# Substitutions in a minibinder against a DUF2283 protein

This site on a DUF2283 domain-containing protein from Methanosphaera mixes acidic side chains with aliphatic and aromatic ones, mostly on strands and loops. A binder has to cover the nonpolar patches without leaving the neighbouring carboxylates short of water or a polar partner.

Target sequence: MDKYDYDIDVDAFVLRKSEYNYAYSIDITSEIIIDVDDKKNLIGIEFLDASKVLNVNPEVLVRPKKIIAEIKSRNDGINLIMKFEFDNLIREIDTPISTMFNNNEALIVTE

Starting design, a helical 78-residue minibinder: SPELKRRMATLLGAANRNLASVEASNIEGKPELVGQIKGLIAFIESIDDPTQDDVDYARKAARMLIRANRIGKIIAAQ

Computed backbone of the complex, before any changes:
Amino acid sequence: MDKYDYDIDVDAFVLRKSEYNYAYSIDITSEIIIDVDDKKNLIGIEFLDASKVLNVNPEVLVRPKKIIAEIKSRNDGINLIMKFEFDNLIREIDTPISTMFNNNEALIVTE
Amino acid sequence: SPELKRRMATLLGAANRNLASVEASNIEGKPELVGQIKGLIAFIESIDDPTQDDVDYARKAARMLIRANRIGKIIAAQ
Repeated sequence: MDKYDYDIDVDAFVLRKSEYNYAYSIDITSEIIIDVDDKKNLIGIEFLDASKVLNVNPEVLVRPKKIIAEIKSRNDGINLIMKFEFDNLIREIDTPISTMFNNNEALIVTE
Repeated sequence: SPELKRRMATLLGAANRNLASVEASNIEGKPELVGQIKGLIAFIESIDDPTQDDVDYARKAARMLIRANRIGKIIAAQ
């Protein structure tokens, strides 16, 4: 099972694969970091200033209902796509990235 | 402002807890990480009247060092 953690003291949200064979990280933006294994699979995502980036109150981040994250190839590049489902709202991320990935398997967390 | 001082105090607590966690560990690069956390603690303690920029910097720095500890422990376990 994939897992999440929200550190409210430093406002950081982490999504990780249950099998976390860490090799290196990539800063996608100043607030979004991804973790990659040695076969270039996405295995983790971290948000700095998570409540600000996602435009939600911190208490919302404590109990997400469902999160999906995936790498999507398009004609004009590669994007990180995320959907956060909370009790009464949805937040989406669609941000370009500059690196190639070998596996499009989604990171999925459900309550 | 009293709110910014309160936020800095929270970050100082987080940095001190991270330092204790790293010092109790056997991760690769421990002396460098200890030094970086102590540097952040010294920075926070040097500020009497923090600005929002001080808080923003300290918050991101504290999390990146917590991240380095977490990743170091994961690598040690691999």

All structures and binding effects here are computed, and none has been tested by experiment. Each design is made from the best so far, called the parent, and compared with it.

## 1. I74L

I74, on binder helix 3, rests against target Y20. Following I74L, the complex is predicted to be less stable. Leucine still reaches Y20, so the difference may lie in side-chain shape. I74 stays.

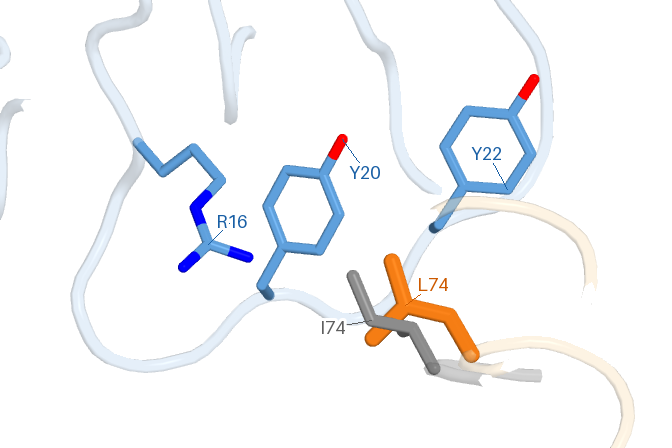
I74L near target R16, Y20 and Y22, with the old side chain gray, the new one orange and target residues blue. Dashes in these pictures mark polar contacts in a single prediction; the text counts only contacts that most of the models share.

## 2. R67I

R67, on helix 3, forms salt bridges with target D35 and E46, hydrogen-bonds to S25 and lies against I33. Predicted binding after R67I is reduced. Isoleucine holds no lasting contact and the binder sits differently, probably because the polar network is gone. R67 stays.

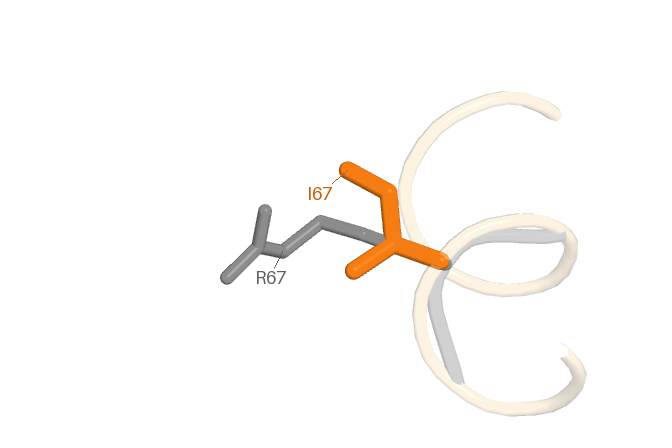
R67I, with the parent laid onto the new pose.

## 3. I71Y

I71, on helix 3, contacts target Y22. When I71Y is introduced, the modelled complex is far weaker. No reliable pose emerges, so crowding by the larger ring is only a guess. The parent stands.

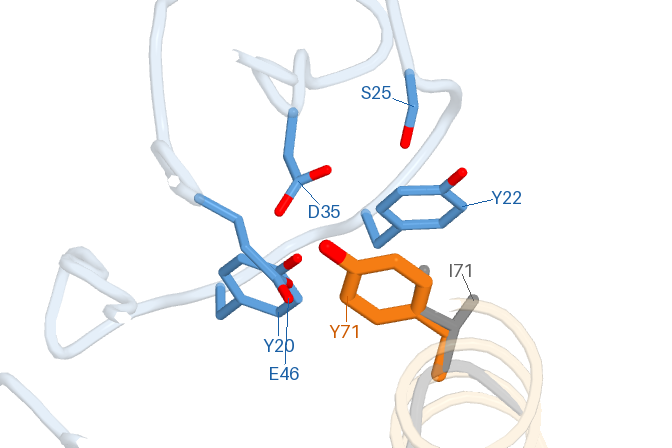
I71Y laid onto the parent's pose, near target Y20, Y22, S25, D35 and E46.

## 4. I71V

This substitution trims a carbon from the same side chain beside target Y22. Against the parent, I71V is predicted to give a poorer binder. Valine still meets the ring but probably covers less of it. I71 stays.

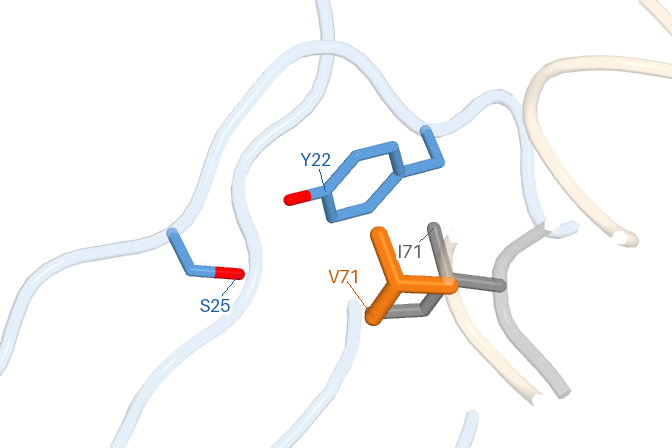
I71V near target Y22 and S25.

## 5. T10S

T10, on helix 1, sits against target D9. For T10S, the computed call is weakened binding. Serine hydrogen-bonds to D9, which apparently does not make up for the lost methyl group. The parent stands.

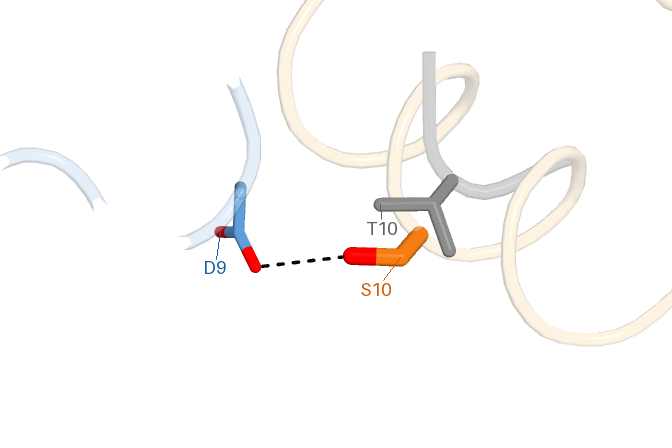
T10S beside target D9.

## 6. T10I

The threonine against target D9 now becomes a larger, nonpolar residue. Following T10I, the complex is predicted to be more stable. Isoleucine keeps the D9 contact. Together with the serine result, this suggests that nonpolar bulk helps more here than a hydroxyl. T10I is carried forward.

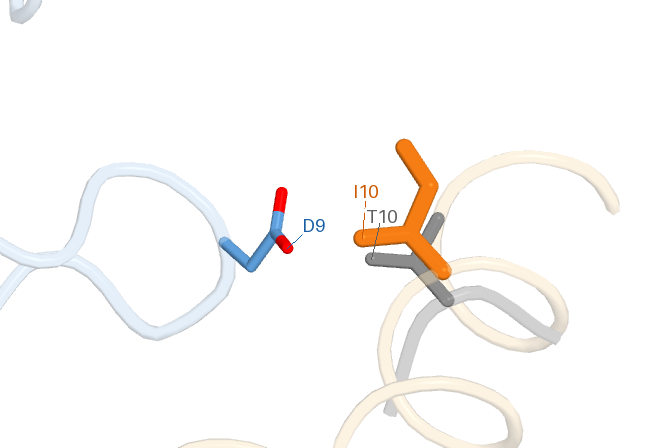
T10I beside target D9.

## 7. R67E

This substitution reverses the charge that pairs with target D35 and E46. Binding after R67E is predicted to fall. The binder shifts, and E67 pairs with target R16 instead. As with isoleucine, losing the arginine's network is the likely cause, perhaps compounded by repulsion. R67 stays.

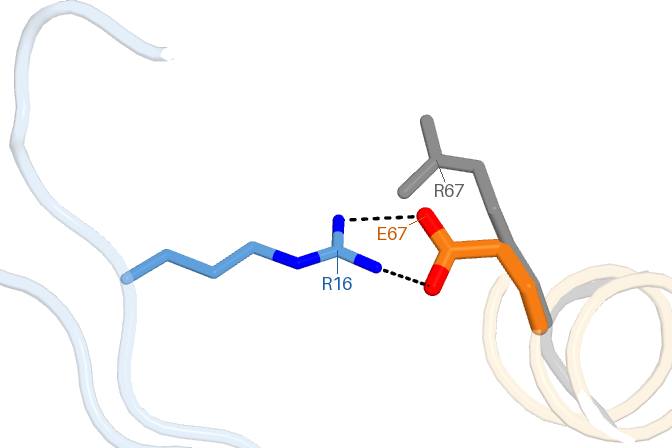
R67E near target R16, with the parent laid onto the new pose.

## 8. R59W

R59, on helix 3, touches target V10 and pairs with D49, close to the positive K52. With R59W, the modelled complex is far weaker. Tryptophan finds no consistent partner, suggesting that a rigid ring cannot replace a flexible cation here. Farther along, binder R70 meets target V14, binder I74 meets target R16, and binder Q78 moves its hydrogen bond from the backbone of target Y22 to that of Y20. R59 stays.

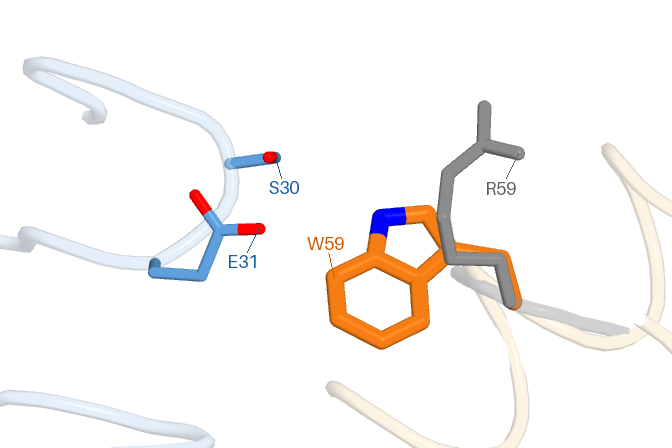
R59W near target S30 and E31, with the parent laid onto the new pose.

## 9. R17K+R59P+K60S+I71T

Binder R17 (helix 1), R59 and K60 (helix 3) pair with target D9, D49 and E31 respectively, while I71 contacts target Y22. The combination is predicted to bind far more poorly than the parent, and its placement is uncertain. Lost salt bridges or proline within a helix could contribute, but neither is isolated. The parent stands.

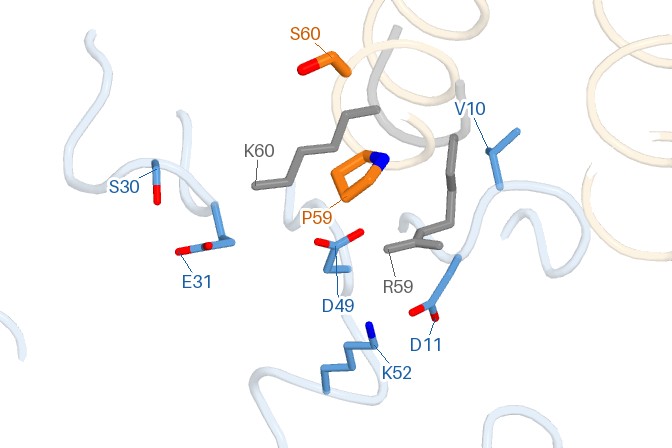
R59P+K60S laid onto the parent's pose, near target V10, E31, D49 and K52.

## 10. I66Q

I66, on helix 3, leans on target V10. For I66Q, the computed call is improved binding. Glutamine keeps that contact, so the contacts do not explain the gain, though an amide may suit the acidic surroundings. I66Q joins T10I in the parent.

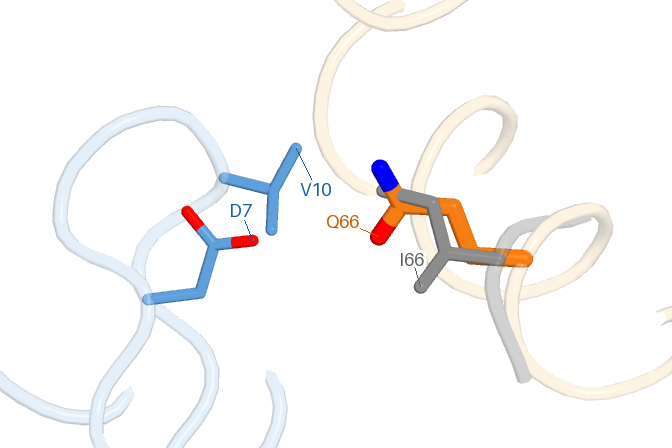
I66Q near target D7 and V10.

## 11. L11I+A62K+M64V+Q78N

L11 on helix 1 contacts target V10, which A62 on helix 3 only grazes. Binder M64 covers target I33 and L48, and the terminal Q78 hydrogen-bonds to the backbone of target Y22. Following these substitutions, the complex is predicted to be far less stable. Without a dependable pose, the cause stays unresolved. None is kept.

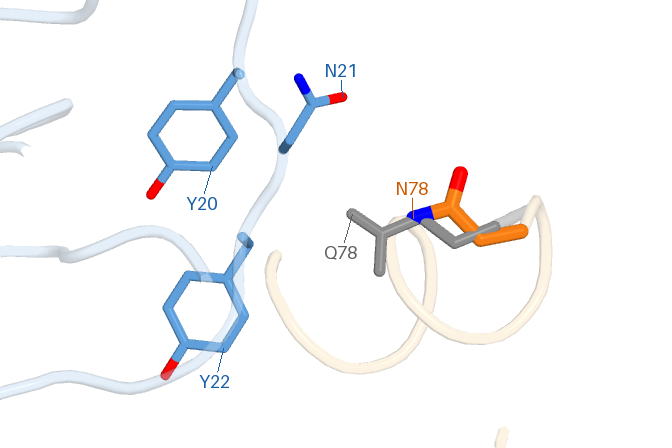
Q78N laid onto the parent's pose, near target Y20, N21 and Y22.

## 12. R63E+R70W+I74V+Q78S

R63, on helix 3, pairs with target E46 and lies across V10, A12 and L48. Binder R70 hydrogen-bonds to target Y20 near R16, while binder I74 and Q78 contact target Y20 and Y22 respectively. Predicted binding after these substitutions is greatly reduced, with no trustworthy pose. Glutamate facing target E46 may be repelled, but its share is unknown. None is kept.

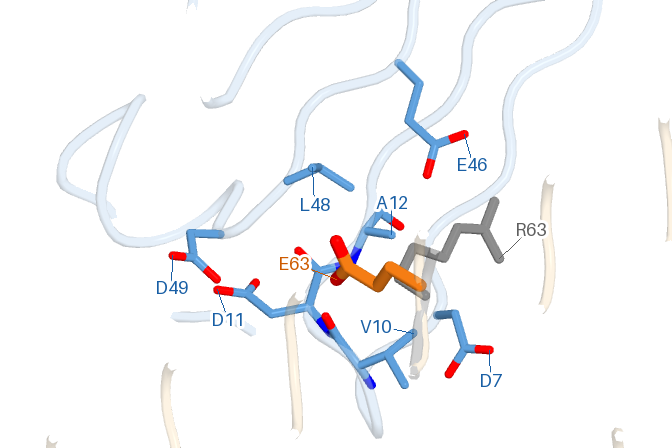
R63E laid onto the parent's pose, near target V10, A12, E46 and L48.

## 13. L11F

Binder L11 rests on target V10. When L11F is introduced, the modelled complex is about as tight as before. Phenylalanine only brushes target D9 and V10, suggesting that close packing here contributes little. L11 stays.

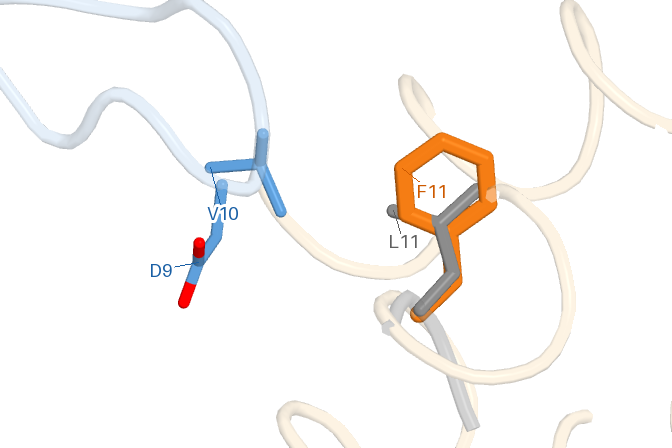
L11F near target D9 and V10.

## 14. R63V

A short, branched residue replaces the arginine paired with target E46. Against the parent, R63V is predicted to give a poorer binder. Valine retains contact with target V10, A12 and L48 but cannot form the salt bridge. Binder D56 also loses target K52, and binder K60 loses target E31 and D49, so the cost may come from this wider disturbance. The parent stands.

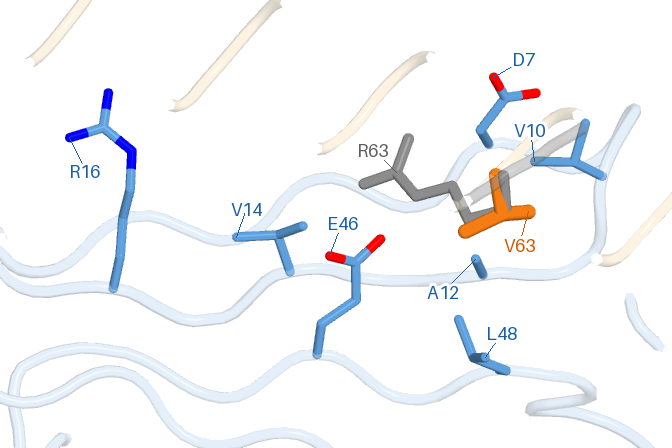
R63V near target V10, A12, E46 and L48.

## 15. R7E+I10T+R63A+Q66I

R7, on helix 1, has no persistent target contact. Binder I10 touches target D9, binder R63 and Q66 meet target V10, and R63 also reaches target A12, E46 and L48. For this combination, the computed call is improved binding, and it becomes the parent.

E7 also lacks a steady partner, A63 touches only target V10, and the restored T10 and I66 contact target D9 and V10 as before. Alanine may fit the helix and interface better than valine, or R7E may act indirectly, but no design separates these effects.

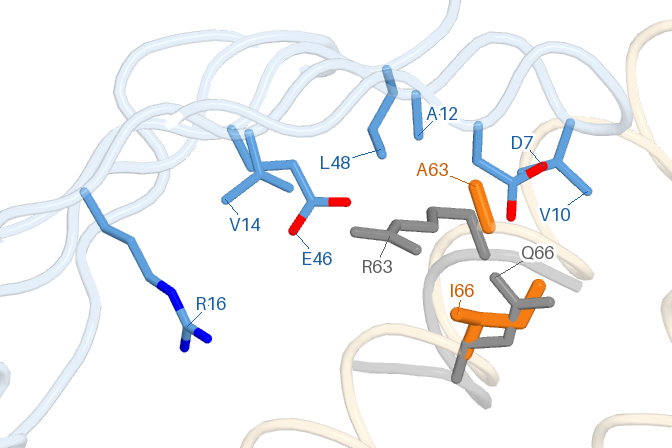
R63A+Q66I near target V10, A12, E46 and L48.

## 16. R59M

Binder R59 still contacts target V10 and D49, near K52. Following R59M, the complex is predicted to be about equally stable. Methionine lies against target V10 and D11. Unlike tryptophan, it preserves packing, which with less repulsion from K52 may offset the lost salt bridge. R59 stays.

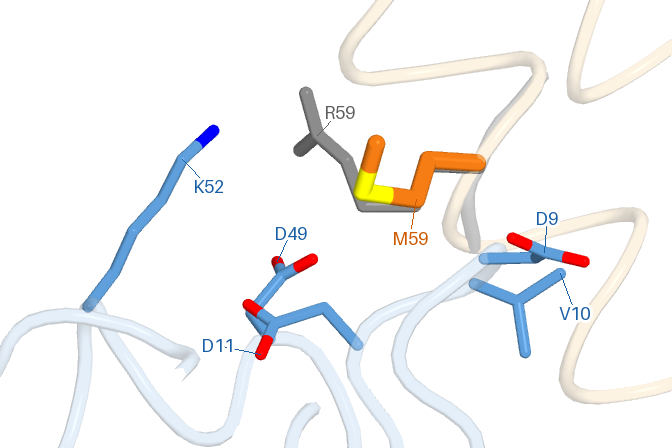
R59M near target V10, D11, D49 and K52.

## 17. K60Y

Binder K60 pairs with target E31 and touches L48. Predicted binding after K60Y is essentially unchanged. Tyrosine rests against target S30 and L48 and hydrogen-bonds to the S30 backbone, plausibly an even trade for the salt bridge. K60 stays.

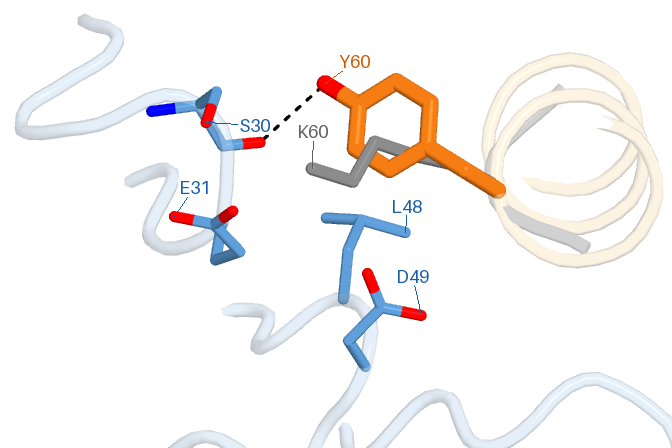
K60Y near target S30, E31, L48 and D49.

## The resulting binder

Design 15 is the best overall and is predicted to bind far better than the start. Because it reverses T10I and I66Q, its net change is only R7E+R63A.

Final sequence: SPELKREMATLLGAANRNLASVEASNIEGKPELVGQIKGLIAFIESIDDPTQDDVDYARKAAAMLIRANRIGKIIAAQ

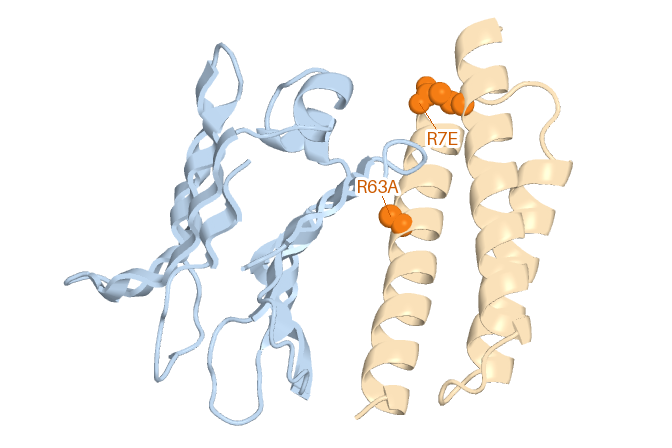
The final complex, with the target pale blue, the binder pale orange and side chains that differ from the start as orange spheres.

## What the predictions favor

Helix 3 carries most of the interface. The predictions favor arginine at 67, facing target D35 and E46, and isoleucine at 71 and 74, against target Y22 and Y20. Even conservative replacements of these isoleucines lower predicted binding.

Other binder positions allow more choice: arginine or methionine at 59, lysine or tyrosine at 60, and leucine or phenylalanine at 11. Alanine at 63 is favored in the company of E7. Isoleucine at 10 and glutamine at 66 each help when introduced, but neither is tested alongside R7E+R63A.

The predictions argue against serine at 10, valine at 63 and a nonpolar or acidic residue at 67. Among single substitutions, they argue most strongly against large aromatic rings at 59 and 71.